A tryptophan set in a helix was the most distinctive residue of the site studied on the phage gp6-like head-tail connector protein, offering a broad aromatic face to a nanobody binder. Structures and changes in binding alike were computed by a predictive model, and none was measured.

Target sequence: MFLLDEKLLEDFKSRMRIFHAADDDNLKNILESSKVAVKRWCGTDNVSNPEIRELVIERSRYVYNDSLEFFNENFQSELMAVSLSHYDEGDD

Starting nanobody: EVQLVESGGGLVQAGGSLRLSCVASGITLGKAAIAWYRQPPGNERDWVATIIGGRTRYADSVKGRFTVSRDNAKNTLYLQMNSLEPEDTATYYCWDFFGDIWGQGTLVTVSS

This is the structural model for those sequences.
Amino acid sequence: MFLLDEKLLEDFKSRMRIFHAADDDNLKNILESSKVAVKRWCGTDNVSNPEIRELVIERSRYVYNDSLEFFNENFQSELMAVSLSHYDEGDD
Amino acid sequence: EVQLVESGGGLVQAGGSLRLSCVASGITLGKAAIAWYRQPPGNERDWVATIIGGRTRYADSVKGRFTVSRDNAKNTLYLQMNSLEPEDTATYYCWDFFGDIWGQGTLVTVSS
Repeated sequence: MFLLDEKLLEDFKSRMRIFHAADDDNLKNILESSKVAVKRWCGTDNVSNPEIRELVIERSRYVYNDSLEFFNENFQSELMAVSLSHYDEGDD
Repeated sequence: EVQLVESGGGLVQAGGSLRLSCVASGITLGKAAIAWYRQPPGNERDWVATIIGGRTRYADSVKGRFTVSRDNAKNTLYLQMNSLEPEDTATYYCWDFFGDIWGQGTLVTVSS
């Protein structure tokens, strides 16, 4: 499970084009906050599921950039589609 | 700073109606993903309804009885609760997905 968290941080940094480690503690805190929020929103934080992983990364991107004005319709649709999804560790 | 304040709770008889408000500051509700939750006495918080933009979803237990709406000019969400049942007794919260911010809640008691 820790290996997934490290890969998640690297994927998030790649999405954000951050190539240094100076802000890693802040980025990890944002990612953990996103996992909590995603779990509350759709019932799971299993980032092995690509759909859940994308929600966690995208929430983290909006939080990092303070950019809710750019909350687009595609992400709105994705969030609505996964609300109350029934996931377990095996996920579908 | 983001704040959410719920109000409108109270005592109502079964079959009655009540409208809750969630007033937001620090965010624009039209740009937010917000959910209503409720916590029955002695139980965990349960999801009730979700609103993003103009789209809404409801838990099966409240579908057809509860309606979420938004007044963007007042930056306020509403939860219209009709045909209330004793099982709807709970503290009701609104929650901001992006900020991970809860309101303090408003108590609804439905008597039989």

Numbering ran sequentially along each chain, without an antibody scheme. Every mutation was made in the binder, on the best design so far, called the parent.

## Trial 1: R55T, W95Y, G99E

In CDR2, Arg55 hydrogen-bonded to the target's Ser77 and lay against Met80. In CDR3, Trp95 rested on target Ala37 and Arg40, while Gly99 grazed Arg59. With R55T, W95Y and G99E installed, the binder was predicted to be far inferior. It could not be placed reliably, and no single mutation could be blamed.

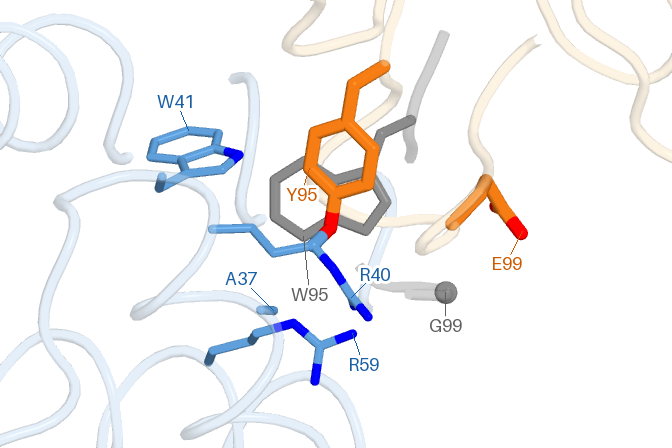
W95Y and G99E near target Ala37, Arg40, Trp41 and Arg59, with old side chains gray, new ones orange and target residues blue. Each close-up shows one of several predicted models, with close polar atoms joined by dashes; the text follows the consensus of the predictions, so the two can differ.

## Trial 2: T56L, G99D, D100E

Thr56 and Gly99 lay at the fringe, by the target's Met80 and Arg59, whereas Asp100 formed a salt bridge with its Arg40. Predicted binding, given T56L, G99D and D100E, dropped sharply, and the pose became uncertain. Glutamate kept the charge at 100, but its extra length may have misplaced the bridge, if the other mutations were not responsible.

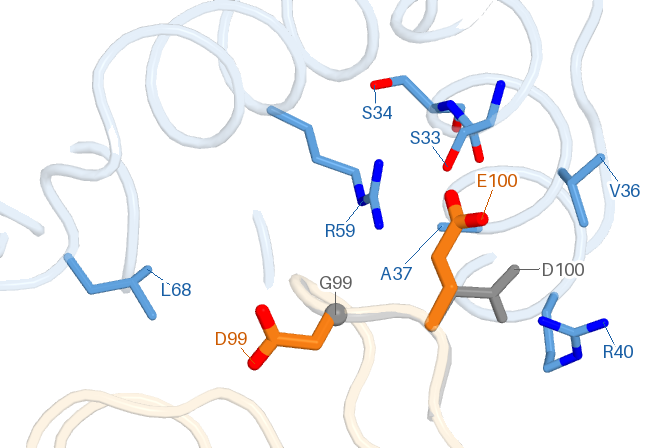
D100E and G99D, laid onto the parent's pose, near target Arg40 and Arg59.

## Trial 3: R55F, F97D

R55F removed the hydrogen-bond donor to target Ser77. F97D replaced a CDR3 ring that sat among the target's Ala37, Val38, Trp41, Arg59 and Leu79, its backbone bonded to Arg59. The variant greatly underperformed the parent in the prediction, with no dependable pose. Burying a carboxylate in this largely nonpolar pocket was a plausible cause.

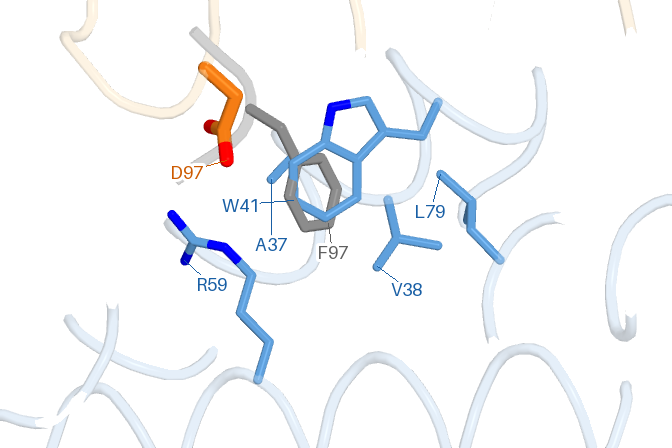
F97D among target Ala37, Val38, Trp41, Arg59 and Leu79.

## Trial 4: F98W

Phe98 packed against the target's Arg59, Tyr62, Leu68, Phe71 and Phe75, and also made a backbone hydrogen bond to Arg59. With F98W installed, the model expected an inferior binder and could not settle its position. This lone mutation suggested that the aromatic pocket suited a phenyl ring better than the bulkier indole.

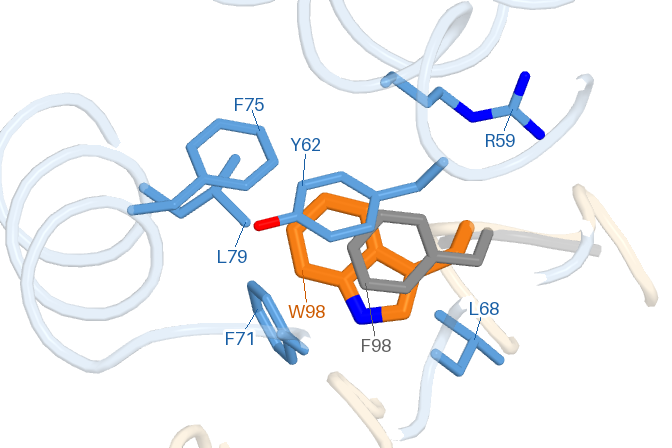
F98W, laid onto the parent's pose, among target Tyr62, Leu68, Phe71 and Phe75.

## Trial 5: W95T, F98Y

W95T removed the ring lying on target Ala37 and Arg40, and F98Y added a hydroxyl to the ring in the aromatic pocket. Computed binding fell steeply, leaving no trustworthy pose. Lost packing at 95 or a buried polar group at 98 could each have contributed.

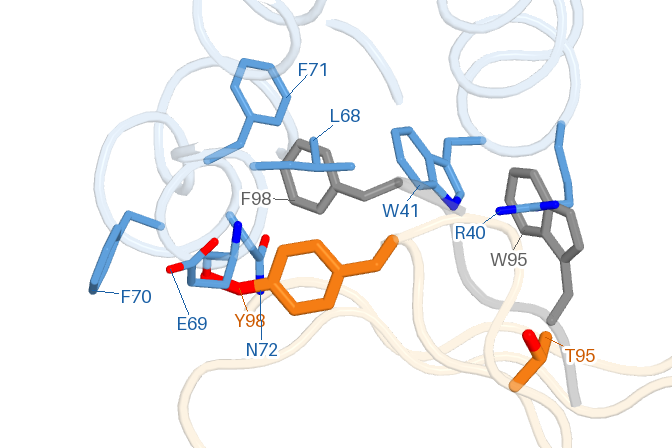
F98Y and W95T with target Arg40, Trp41, Leu68 and Phe71.

## Trial 6: T50A, I52V, R57S

In CDR2, Thr50 touched the target's Trp41, Ile52 its Trp41, Phe71, Gln76, Leu79 and Met80, and Arg57 its Met80. Carrying T50A, I52V and R57S, the variant was predicted to outperform the parent and replaced it. Ala50 and Val52 kept the same partners, while Ser57 hydrogen-bonded to target Ser83 and touched Leu84. Smaller side chains may have seated more easily against Trp41, though the three effects were not separated.

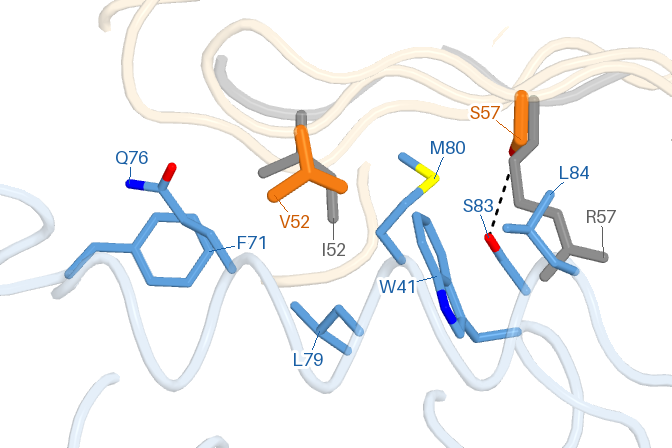
I52V and R57S beside target Trp41, Met80, Ser83 and Leu84.

## Trial 7: T28N

Thr28, in CDR1, only brushed the target's Leu68. With T28N installed, the binder was modelled as equivalent, and the parent was retained. Asn28 found no lasting partner, although the binder's Lys31 now leaned on target Glu69. Position 28 seemed too peripheral to matter much.

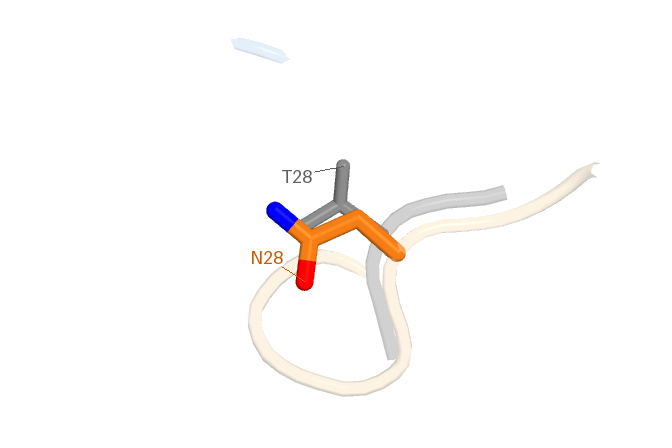
T28N, with no target residue close enough to be drawn.

## Trial 8: A50T, V52I, F97D

A50T and V52I restored the original residues facing target Trp41, and F97D put a charge in the pocket beside it. Predicted binding dropped heavily, and no convincing pose remained. Because the starting design had docked with Thr50 and Ile52, Asp97 was the likeliest culprit.

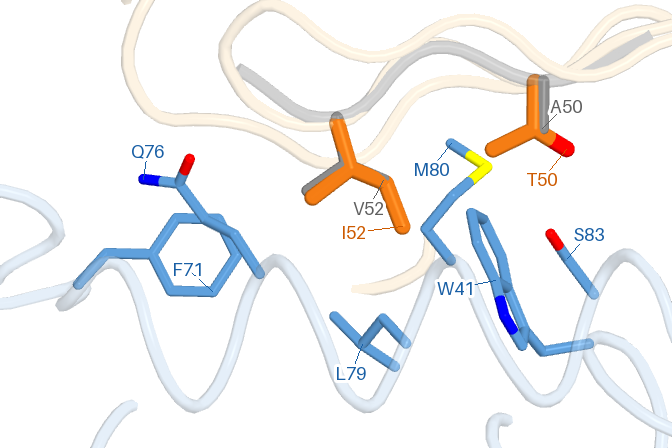
V52I and A50T, laid onto the parent's pose, near target Trp41, Phe71 and Met80.

## Trial 9: G99R

Gly99 made only glancing contact with the target's Arg59. The G99R variant outperformed the parent in the model and was carried forward. Arg99 merely skimmed target Arg59 and Leu68, so direct contacts did not explain the gain. Replacing a flexible glycine may have steadied the loop bearing the binder's Phe97 and Phe98.

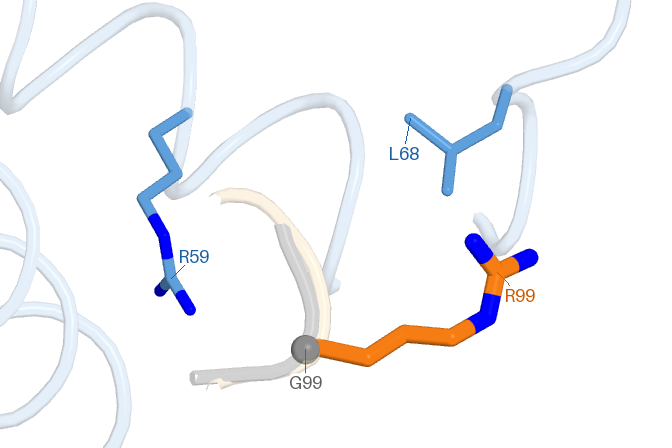
G99R beside target Arg59 and Leu68.

## Trial 10: W95Y, F97W

Trp95 now lay on the target's Ala37, Arg40 and Trp41, and Phe97 filled the adjoining pocket. With W95Y and F97W installed, the binder was predicted to be much inferior and lacked a reliable pose. Both positions stayed aromatic, which suggested that ring size and shape mattered at one or both.

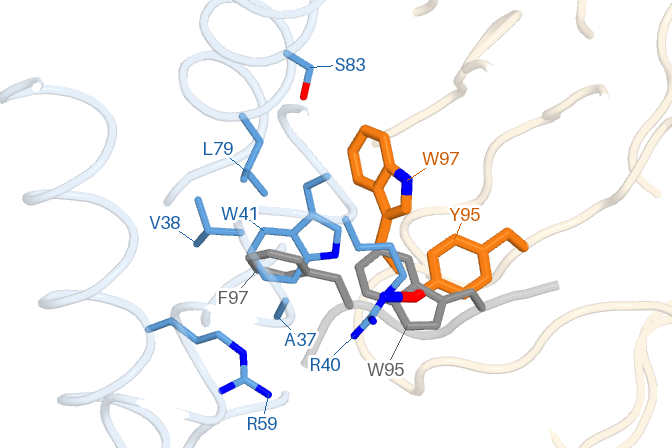
F97W and W95Y near target Ala37, Arg40, Trp41 and Leu79.

## Trial 11: T28N, K31H

In CDR1, Thr28 had no regular partner, and Lys31 lightly touched the target's Leu68, Glu69 and Phe71. Expected binding, given T28N and K31H, rose, making this the parent. Asn28 stayed clear of the target, His31 packed on its Leu68 and Glu69, and the binder's Arg99 formed a salt bridge with target Asp66. The earlier neutrality of T28N pointed toward histidine, although on a different parent.

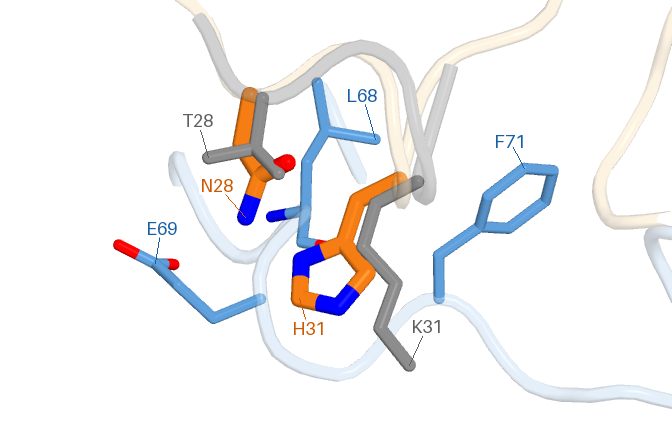
K31H and T28N with target Leu68, Glu69 and Phe71.

## Trial 12: A50T, F97D, R99G

A50T altered a contact with target Trp41, F97D removed the ring from the neighbouring pocket, and R99G eliminated the bridge to Asp66. The variant was computed to fall far below the parent and could not be docked with confidence. Thr50 and Gly99 had both supported a pose before, again implicating Asp97.

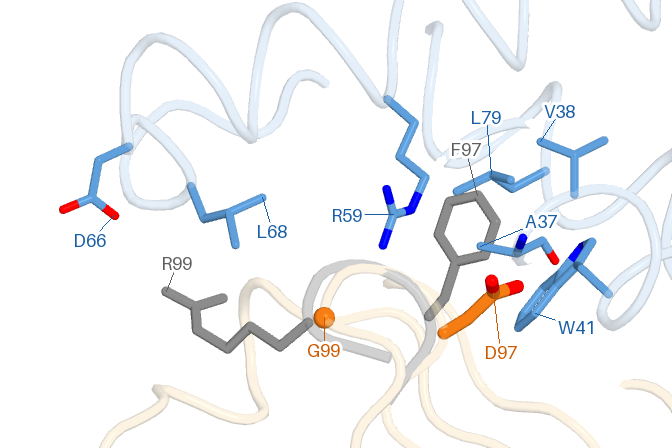
F97D and R99G, laid onto the parent's pose, near target Trp41, Arg59 and Asp66.

## Trial 13: I34V, V52I

Ile34, in CDR1, scarcely reached the target's Trp41, while Val52 packed on its Trp41, Phe71, Gln76 and Met80. With I34V and V52I installed, a far inferior binder was predicted. Val34 stayed marginal, Ile52 added target Leu79, and the binder's Trp47 and Arg99 gained Leu84 and Leu68 respectively. However, His31 left target Leu68 and the Asp66 bridge broke. Either mutation may have shifted the binder's seating, and the added contacts did not compensate.

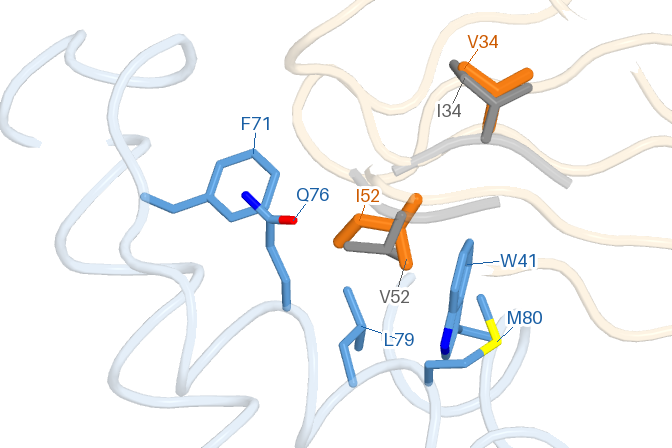
V52I and I34V near target Trp41, Phe71, Leu79 and Met80.

## Trial 14: I34G, S57R

Ile34 bordered the target's Trp41, and Ser57 bonded to its Ser83 and touched Leu84. Modelled binding, given I34G and S57R, dropped. Gly34 remained at the margin, and Arg57 lay on target Met80 and Leu84 without the hydrogen bond. Position 34 usually points into a nanobody's core, so glycine may have loosened the fold beneath the interface.

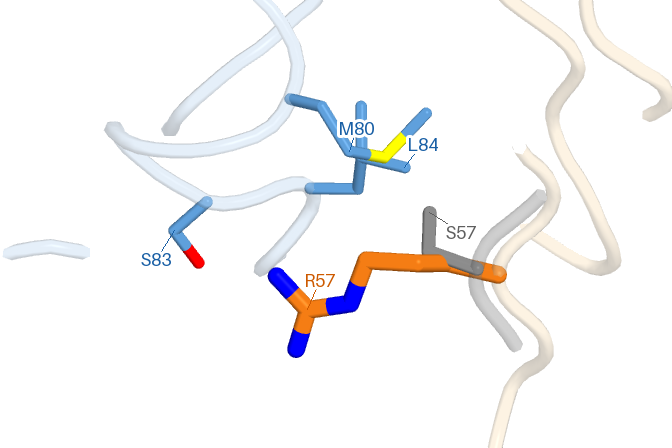
S57R beside target Met80, Ser83 and Leu84.

## Trial 15: G53E

Gly53, in CDR2, just reached the target's Gln76. The G53E variant was predicted to underperform the parent. Glu53 packed on Gln76, but the binder's His31 lost target Leu68 and Arg99 lost its bridge to Asp66. A side chain here perhaps nudged the binder out of position.

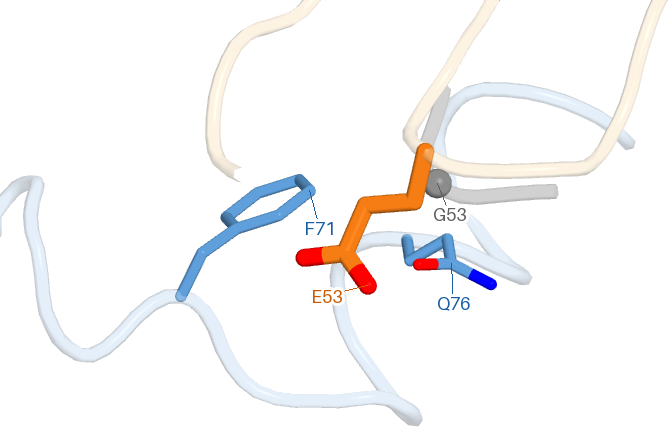
G53E near target Phe71 and Gln76.

## Trial 16: Y58F, F97S

Tyr58, in CDR2, had no consistent target contact, whereas Phe97 occupied the pocket by target Trp41. With Y58F and F97S installed, the binder was expected to be far inferior, and its placement was doubtful. Serine probably left the pocket unfilled, suggesting that losing the ring was costly even without a charge.

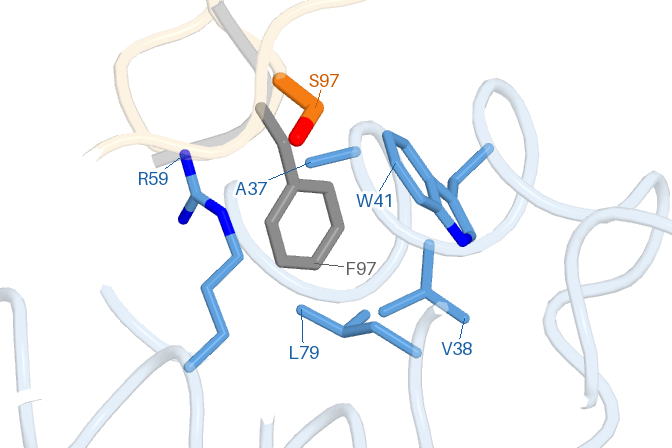
F97S, laid onto the parent's pose, among target Val38, Trp41 and Leu79.

## Trial 17: V52L, S57Q, F97Y

V52L enlarged a residue against target Trp41 and Met80, S57Q lengthened the partner of Ser83, and F97Y added a hydroxyl within the pocket. Predicted binding dropped sharply, without a credible pose. Crowding at 52 or 97 was plausible, but neither was isolated.

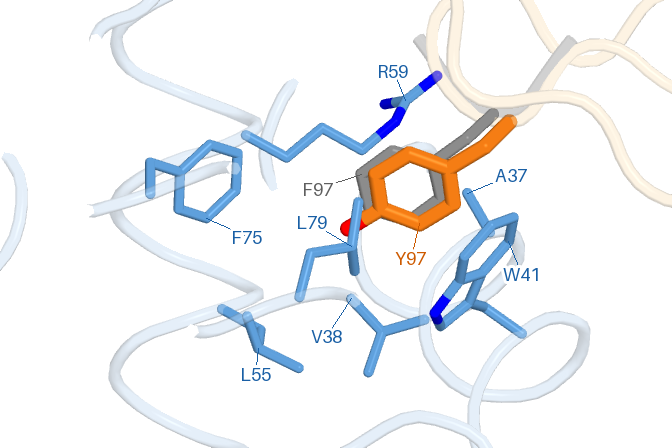
F97Y among target Val38, Trp41, Phe75 and Leu79.

## Trial 18: V52S, W95Y

Val52 and Trp95 both touched the target's Trp41, with Phe71 and Arg40 among their respective partners. Bearing V52S and W95Y, the variant greatly underperformed the parent in the model and had no well-defined pose. Both mutations reduced nonpolar surface, which may have left Trp41 poorly covered.

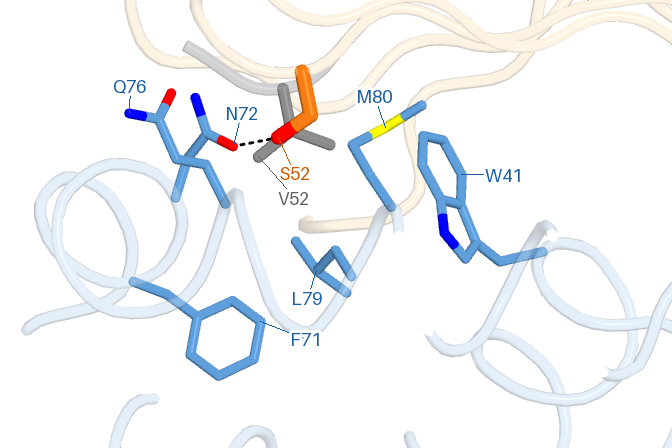
V52S near target Trp41, Phe71, Gln76 and Met80.

## Trial 19: H31K, S57R

His31 rested on the target's Leu68 and Glu69, and Ser57 engaged its Ser83 and Leu84. With H31K and S57R installed, the binder was predicted to be superior and became the parent. Lys31 made only light contacts and the Asp66 bridge disappeared. Arg57, however, packed on target Met80 and Ser83 and hydrogen-bonded to Ser83 and the Met80 backbone, while the binder's Trp47 reached Leu84. These bonds may have driven the gain, but arginine had not made them in trial 14, so its value seemed to depend on context.

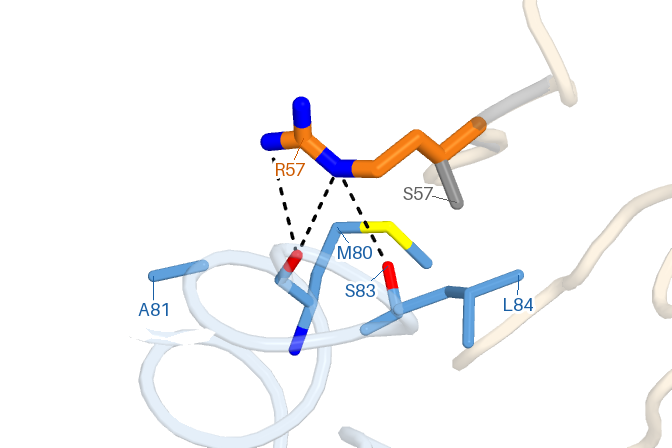
S57R beside target Met80, Ala81, Ser83 and Leu84.

## The resulting design

The trial 19 variant was the best overall, with a confidently modelled interface and far better predicted binding than the start. It differed from the start by T28N, T50A, I52V and G99R.

Final sequence: EVQLVESGGGLVQAGGSLRLSCVASGINLGKAAIAWYRQPPGNERDWVAAIVGGRTRYADSVKGRFTVSRDNAKNTLYLQMNSLEPEDTATYYCWDFFRDIWGQGTLVTVSS

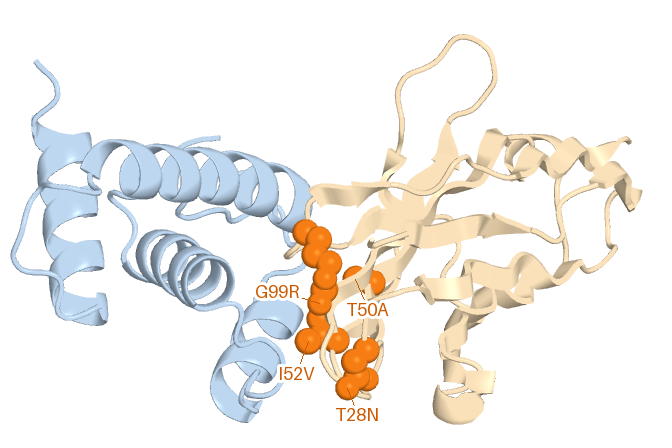
The final complex, with the target pale blue, the binder pale orange and side chains differing from the start as orange spheres.

The predictions favored phenylalanine at binder positions 97 and 98, the first beside the target's Trp41 and Leu79, the second among its Tyr62, Phe71 and Phe75, with both backbones bonded to Arg59. Target Trp41 was best covered by the binder's small Ala33, Ala50 and Val52 together with Trp95. Target Arg40 was held by binder Tyr37, Trp95, Trp102 and the acidic Asp100. Along the helix bearing target Met80, the best design used long, basic side chains, with Arg55 bridging to Glu73 and Arg57 donating hydrogen bonds. Arginine was also preferred to glycine at 99.

The predictions argued against tryptophan at 98 and glutamate at 53, each tested alone. On the less direct evidence of combined mutations, they also disfavored replacing Phe97 or Trp95, shrinking Ile34, moving away from valine at 52 and placing an acid at 99.